# Mutating a Nanobody Against a Leucine-Rich Repeat Protein

The target is a leucine-rich repeat (LRR) protein from the FCB group, possibly just one domain of it. Every structure and binding effect described here was computed, not measured in a laboratory.

Target sequence: MRNKLLILSCFLSISFWAQNTYVPDDNFEQALIDLGYDNVLDDYVLTSNITNVTSLQISNKGIQDLTGIESFTSLQQLFYIIMY

Starting nanobody: QVQLQESGGGLVQAGGSLRLSCAASGSISSILFMGWYRQAPGKEREQVAGISSRGKIRYADSVKGRFTISRDNDTVYLQMNSLKPEDTAVYYCAALAYDSSSSDTARWYWGQGTQVTVSS

A model of the two together, with the target as the first chain:
């Protein structure tokens, strides 16, 4: 029921239960923007955009802080560190 | 071949304490993040607490000040104090980690879960 009230058209003039994931690393957030999961550099990404992501390629992006990754609970492949 | 084993769950009265432990074992080369998630009947799984490889800690608002996460190598702990009936859930350990026998990708590994029941 709650998910059906989260409508982009906002018939009720407010967003209900929209959850944001805090992504303080600007390089991480920019990588999410480049991949189409986020649209503005504001330290947040809409959690519903990322919870079903199964593969995430963010290697060589200068990301120092993976805060926010804890919301990517469906990940099966994370490309982050080049292991040499 | 990475395995997570939780322990420490059980039945406790409201106001009581429990300490959960989770050990990661197997062919682990690097753990980026370990944490605790919980799922109550009829609810979605939610994050409780997490700790990164660099020691950054986050808590759900509902447990701040009552729960403490800590990590020692490949073992993570959750000290749960001032427990409330609404903390009743299956608690899952999770680790975002690289397998030493795999490519350069990480993935989530999940434990089987341990039941925590808080009676009023």
């Amino acid at each position: 029921m709650r998910n059906k009230l989260l409508i982009l058209s906002c018939f009720l003039s407010i967003s209900f239960w929209a959850q944001n994931t805090y992504v303080p690393d600007d390089n991480f957030e920019q990588a999410l923007i480049d991949l189409g999961y986020d649209n503005v550099l504001d330290d947040y990404v809409l959690t519903s955009n990322i919870t079903n992501v199964t593969s995430l390629q963010i290697s060589n992006k200068g990301i120092q802080d993976l805060t926010g990754i804890e919301s990517f609970t469906s990940l099966q492949q994370l490309f982050y560190i080049i292991m040499y | 071949q990475v395995q997570l084993q939780e322990s420490g769950g059980g039945l406790v009265q409201a106001g009581g304490s429990l300490r959960l432990s989770c050990a990661a074992s197997g062919s682990i080369s690097s753990i980026l993040f370990m944490g605790w998630y919980r799922q109550a009947p009829g609810k979605e799984r939610e994050q409780v607490a997490g700790i990164s490889s660099r020691g950054k800690i986050r808590y759900a608002d509902s447990v701040k000040g009552r729960f403490t996460i800590s990590r020692d190598n490949d073992t993570v702990y959750l000290q749960m104090n001032s427990l409330k009936p609404e903390d009743t859930a299956v608690y899952y350990c999770a680790a975002l980690a690289y397998d030493s026998s795999s490519s350069d990708t990480a993935r989530w590994y999940w434990g089987q879960g341990t039941q925590v029941t808080v009676s009023s």

## 1. R to Q at position 54

Position 54, counting sequentially along the nanobody, lies in CDR2. This mutant came out level with the starting design in the prediction, so the start remained the current lead. R54's side chain had hydrogen-bonded to the backbone of the target's Q64 and packed against that residue. Q54 made only slight contact with it. Glutamine is shorter and uncharged, and the prediction suggests that little depended on the arginine here.

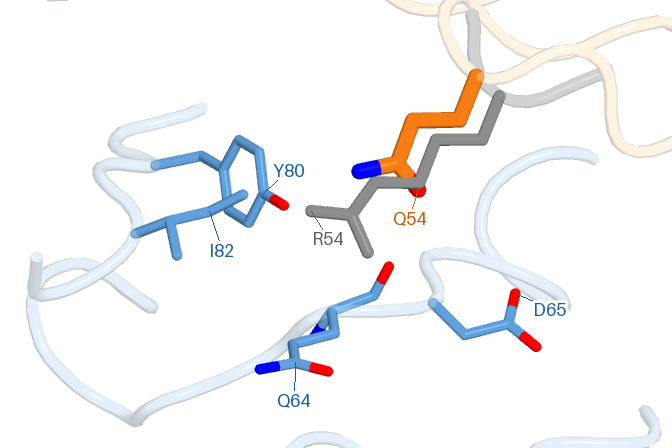
Close-up of R to Q at position 54, with the old side chain in gray, the new one in orange and target residues Q64, D65, Y80 and I82 in blue. Only one of the repeated predictions is pictured each time, with dashes for its possible hydrogen bonds; only those that persist from model to model count as bonds in the text.

## 2. L to D at position 32

This mutation fell in CDR1. The mutant underperformed the current lead in silico by a wide margin and was dropped. L32 had rested against the target's Y80, whereas with D32 the model could not settle on a reliable placement for the nanobody. A likely reason is that a charged aspartate is a poor substitute for an apolar side chain against an aromatic ring.

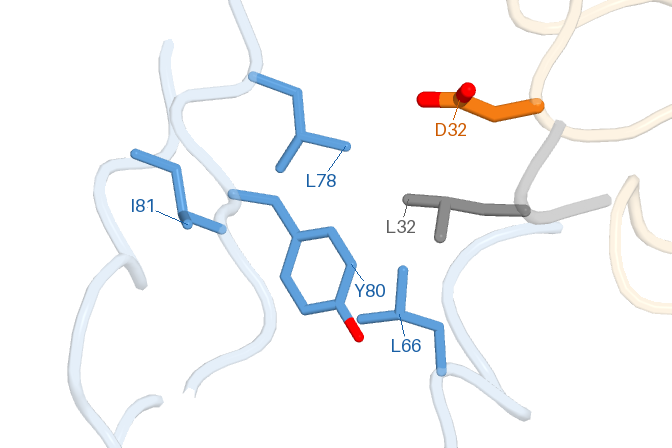
Close-up of L to D at position 32, near target residues L66, L78, Y80 and I81.

## 3. L to V at 32, D to N at 104, A to S at 106

One CDR1 mutation was joined by two in CDR3. The trio is expected to be a far weaker binder than the current lead, which stayed in place. L32 had packed on the target's Y80, D104 had lightly touched L78 and F79, and A106 had paired backbone to backbone with L78. No dependable docked arrangement emerged for the mutant. Valine is smaller than leucine and may cover less of Y80, but the three mutations cannot be separated.

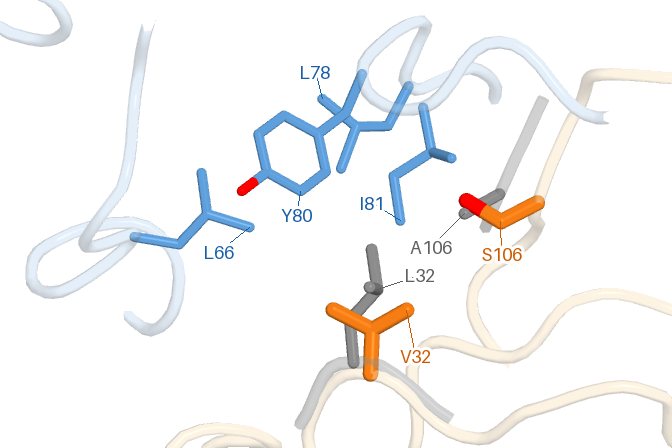
Close-up of A to S at position 106 and L to V at position 32, laid onto the earlier design's pose, with target residues L66, L78, Y80 and I81.

## 4. A to L at 106, R to H at 107

These neighbors both sit in CDR3. Together they came out far behind in the prediction, and the lead did not change. A106 had packed on the target's L78 as well as pairing with its backbone, while R107 had lain against Q76. The model lost confidence in how the mutant docks. Leucine is much larger than alanine and may crowd the contact with L78, though this pair alone cannot say which mutation did the harm.

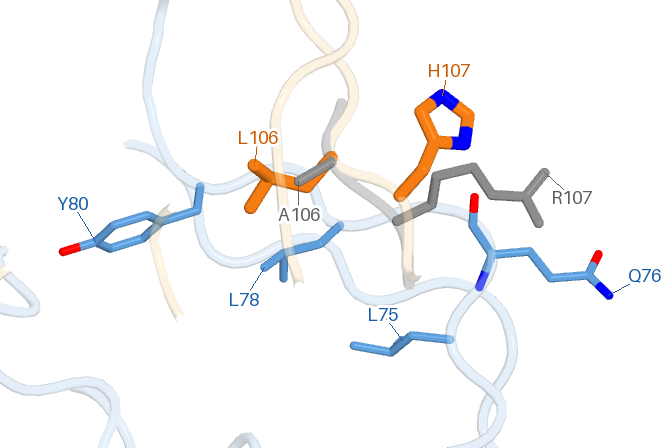
Close-up of A to L at position 106 and R to H at position 107, laid onto the earlier design's pose, with target residues L75, Q76, L78 and Y80.

## 5. S to D at 29, L to Y at 96, Y to L at 98

This mutant changed one CDR1 residue and two in CDR3. In silico, it underperformed the current lead heavily and was not carried forward. S29 had made no steady contact with the target. L96 had packed on I69 and L78, and Y98 had brushed L78, Y80 and I81. The prediction gave no trustworthy binding arrangement for the replacements. Tyrosine is more polar than leucine, which may suit the apolar surroundings of position 96 less well, but the blame remains shared.

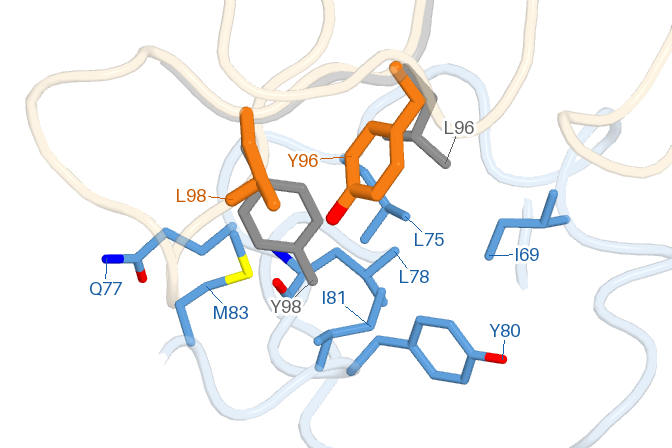
Close-up of L to Y at position 96 and Y to L at position 98, laid onto the earlier design's pose, with target residues I69, L75, Q77, L78, Y80, I81 and M83.

## 6. A to L at position 106

Here the CDR3 mutation from the fourth mutant was made alone. It is expected to be a far weaker binder than the current lead, which was kept. Again the model found no convincing placement, so the contacts A106 had made with the target's L78 could not be compared with new ones. This single mutation was enough for a large predicted loss, consistent with limited room for a bigger side chain at 106.

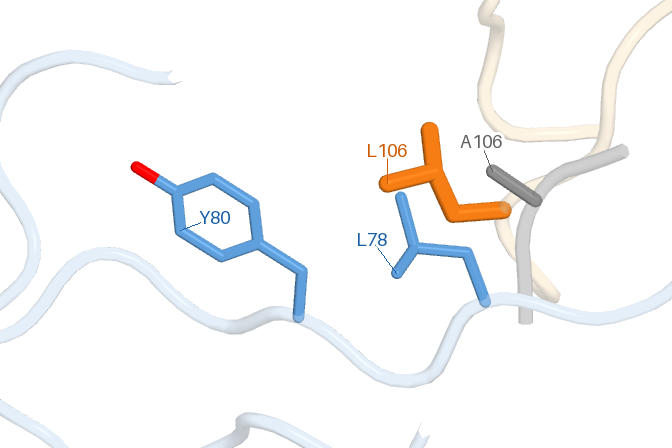
Close-up of A to L at position 106, beside target residues L78 and Y80.

## 7. L to N at 96, Y to F at 98, R to K at 107

All three mutations were in CDR3. The mutant came out far behind in the prediction, leaving the lead as it was. L96 had packed on the target's I69 and L78, Y98 had made light contact with L78, Y80 and I81, and R107 had packed on Q76. None of these contacts could be traced in the mutant, whose docking was unresolved. Polar asparagine is probably a poor match for I69 and L78, but no single mutation can be held responsible.

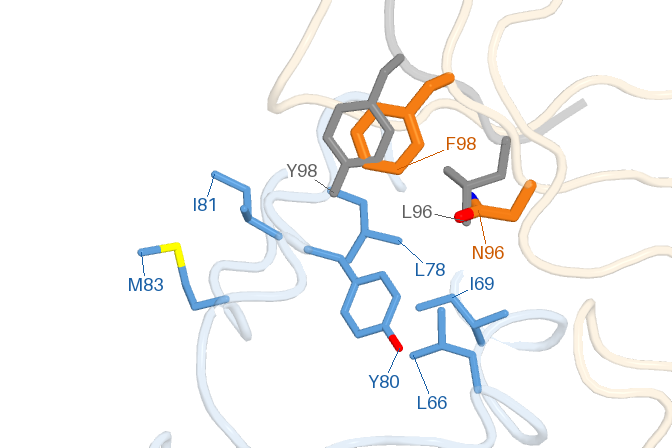
Close-up of L to N at position 96 and Y to F at position 98, with target residues L66, I69, L78, Y80, I81 and M83.

## 8. R to V at 54, A to L at 106

This mutant paired a CDR2 mutation with the familiar one in CDR3. It greatly underperformed the current lead in silico and was set aside. R54 had bonded to the backbone of the target's Q64, and A106 had met L78, but the mutant had no dependable pose to show what replaced them. Since A to L at 106 was already enough for a large predicted loss, this result says little about valine at 54.

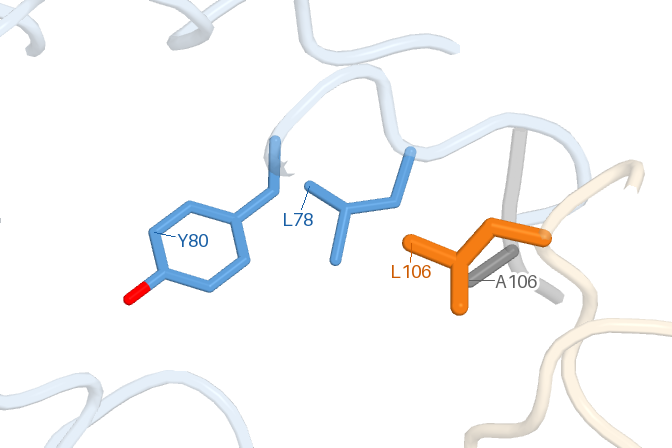
Close-up of A to L at position 106, laid onto the earlier design's pose, with target residues L78 and Y80.

## 9. Y to W at 98, D to W at 104, A to N at 106

Three CDR3 positions changed, two of them to tryptophan. A much weaker binder is expected, so the current lead survived. Y98 and D104 had made only light contacts with the target, while A106 had both packed on L78 and paired with its backbone. The model again failed to place the mutant securely. Asparagine, like leucine, is larger than alanine and may fit poorly at 106, but the tryptophans could also have contributed.

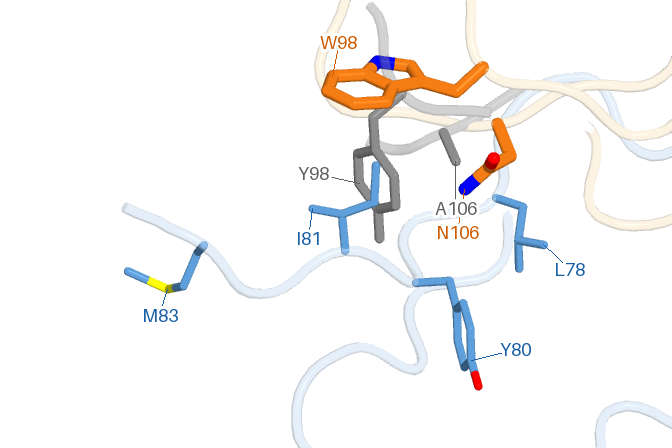
Close-up of A to N at position 106 and Y to W at position 98, with target residues L78, Y80, I81 and M83.

## 10. F to L at 33, R to H at 58, W to L at 108

These mutations touched CDR1, CDR2 and CDR3 in turn. The mutant came out ahead in the prediction and became the current lead. Its pose shifted on the target. L33 still packed on E70, as F33 had. R58's salt bridge with E70 gave way to packing by H58. W108 had covered E70, T73 and L75, while L108 instead paired backbone to backbone with Q76 and packed on it. Elsewhere, L32 moved from Y80 to L66. Losing the bulky tryptophan may have allowed the shift, but the gain belongs to all three mutations together.

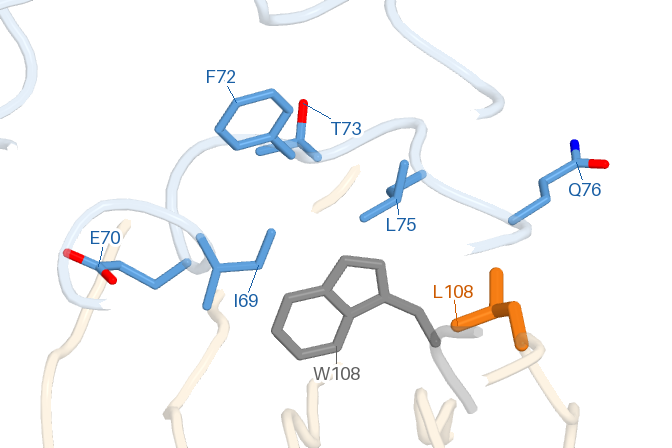
Close-up of W to L at position 108, with target residues I69, E70, F72, T73, L75 and Q76.

## 11. I to A at 57, A to N at 106

The new lead received one mutation in CDR2 and one in CDR3. It is expected to be far weaker for them, and the mutant was rejected. I57 had only grazed the target's E70, while A106 still paired with the backbone of L78 in the shifted pose. With both changed, the docking became uncertain. The larger, polar asparagine is a plausible culprit, but the pair was not split.

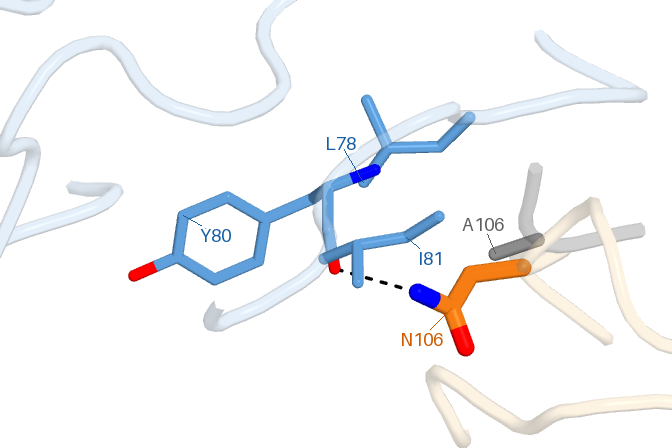
Close-up of A to N at position 106, with target residues L78, Y80 and I81.

## 12. R to Q at position 54

The first mutation returned, now on the shifted pose. This time it outperformed the current lead in silico and was carried forward. R54 had formed a salt bridge with the target's D65, and Q54 hydrogen-bonded to the same residue. Glutamine is neutral but can still bond with an acidic side chain. The contacts do not explain why that should beat a salt bridge.

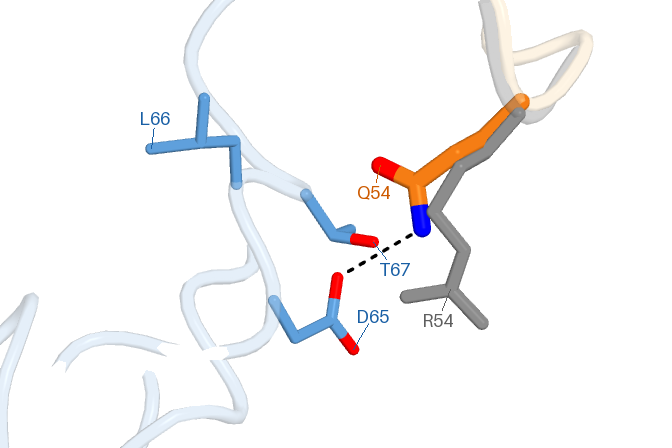
Close-up of R to Q at position 54, with target residues D65, L66 and T67.

## 13. L to I at 33, Q to Y at 54

This mutant altered CDR1 and CDR2. It came out far behind in the prediction, so the lead held. I33 kept its contact with the target's I69 but lost E70. Y54 packed on L66 in place of Q54's hydrogen bond to D65, and H58 no longer packed on S71. Losing the polar link to D65 may have hurt, yet these changes look modest beside so large a drop.

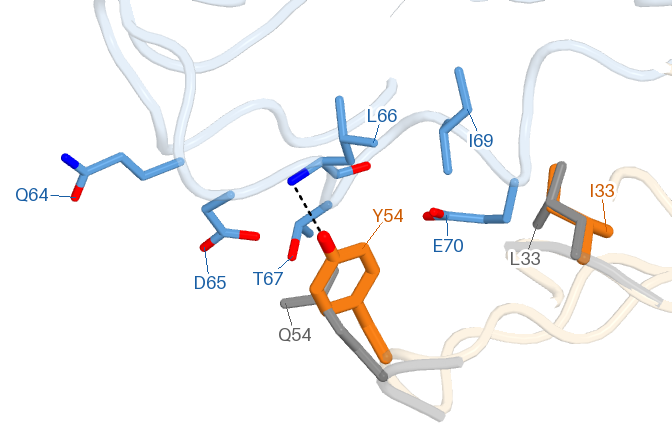
Close-up of Q to Y at position 54 and L to I at position 33, with target residues Q64, D65, L66, T67, I69 and E70.

## 14. S to N at 103, T to V at 105

Both mutations were in CDR3. The mutant is expected to be a stronger binder and became the current lead. N103 kept the backbone pairing that S103 had made with the target's I82, and its side chain added a hydrogen bond to that residue's backbone, along with packing. V105 still packed on F79 but no longer on Q77. Asparagine's larger polar side chain may account for the extra contacts at 103, though the two mutations were not tested apart.

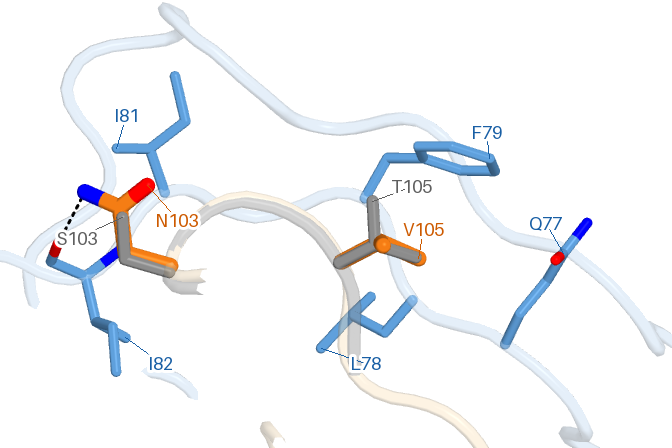
Close-up of S to N at position 103 and T to V at position 105, with target residues Q77, L78, F79, I81 and I82.

## 15. L to G at 33, Q to R at 54, H to R at 58

One CDR1 and two CDR2 positions changed, with arginine returning to 54 and 58. In silico, the mutant fell far short of the current lead and was discarded. G33 lost the contacts L33 had made with the target's I69 and E70, as expected for a residue without a side chain. R54 regained a salt bridge with D65 and bonded to Q64's backbone. R58 kept E70 and S71 but lost T73. New polar contacts did not rescue the trio, and the loss cannot be assigned to one mutation.

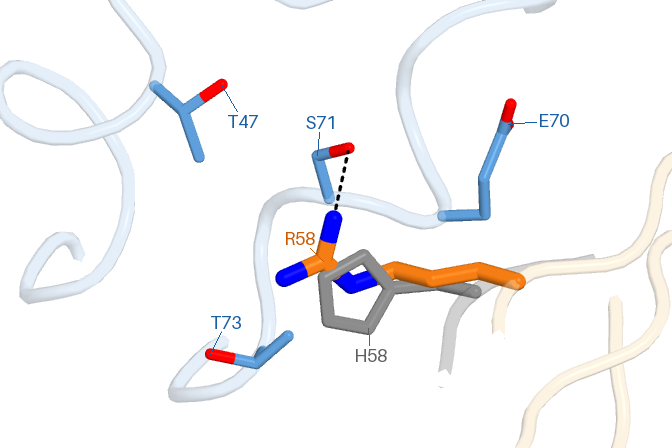
Close-up of H to R at position 58, with target residues T47, E70, S71 and T73.

## 16. L to E at 96, Y to F at 98

This mutant changed two CDR3 residues. It is expected to be a much weaker binder, and the lead stood. L96 had packed on the target's L78. Y98's side chain had hydrogen-bonded to the backbone of Y80 while packing on I82. No reliable pose was found for the mutant. Phenylalanine lacks the hydroxyl that tyrosine uses for hydrogen bonding, which may matter here, but the charged glutamate could be equally to blame.

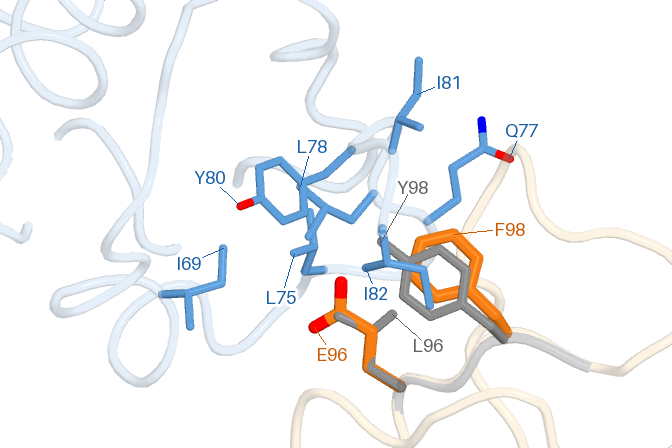
Close-up of L to E at position 96 and Y to F at position 98, laid onto the earlier design's pose, with target residues I69, L75, Q77, L78, Y80, I81 and I82.

## The best design

The overall best was the fourteenth mutant, which is predicted to be a far stronger binder than the start. It carries F to L at 33, R to Q at 54, R to H at 58, S to N at 103, T to V at 105 and W to L at 108.

Final nanobody: QVQLQESGGGLVQAGGSLRLSCAASGSISSILLMGWYRQAPGKEREQVAGISSQGKIHYADSVKGRFTISRDNDTVYLQMNSLKPEDTAVYYCAALAYDSSSNDVARLYWGQGTQVTVSS

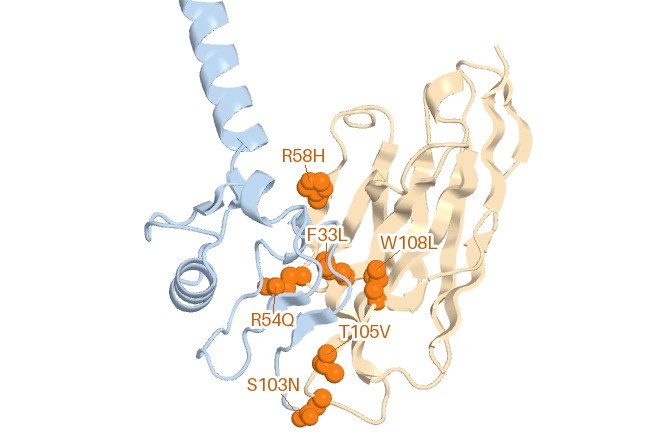
The whole final complex, with the target in pale blue, the nanobody in pale orange and the side chains that differ from the start as orange spheres.

## What this target wants from a binder

The predictions favor a CDR3 that runs along target residues Q76 to I82, pairing backbone to backbone through positions 103, 104, 106 and 108. Position 106 gives the clearest lesson: keep alanine. Leucine failed there alone, and serine and asparagine failed in combinations. Asparagine at 103 and valine at 105 are favored as a pair, as is leucine at 108 alongside the changes at 33 and 58.

Apolar side chains suit positions 32 and 96. Aspartate alone was enough for a large predicted loss at 32. At 96, tyrosine, asparagine and glutamate all failed, though always with a change at 98. Tyrosine is the safer choice at 98, where every replacement tried lacked its hydroxyl, but none was tested alone.

In CDR2, glutamine at 54 is favored opposite D65, but only in the shifted pose. Histidine at 58 and leucine at 33 belong to the best design, and their replacements failed only in groups. Arginine at 107 bonds with Q77 in the final model, but its own importance remains unresolved.

The main things to avoid are a larger side chain at 106 and a charge at 32. It is also risky to assume that a mutation's effect will stay the same once the pose has moved.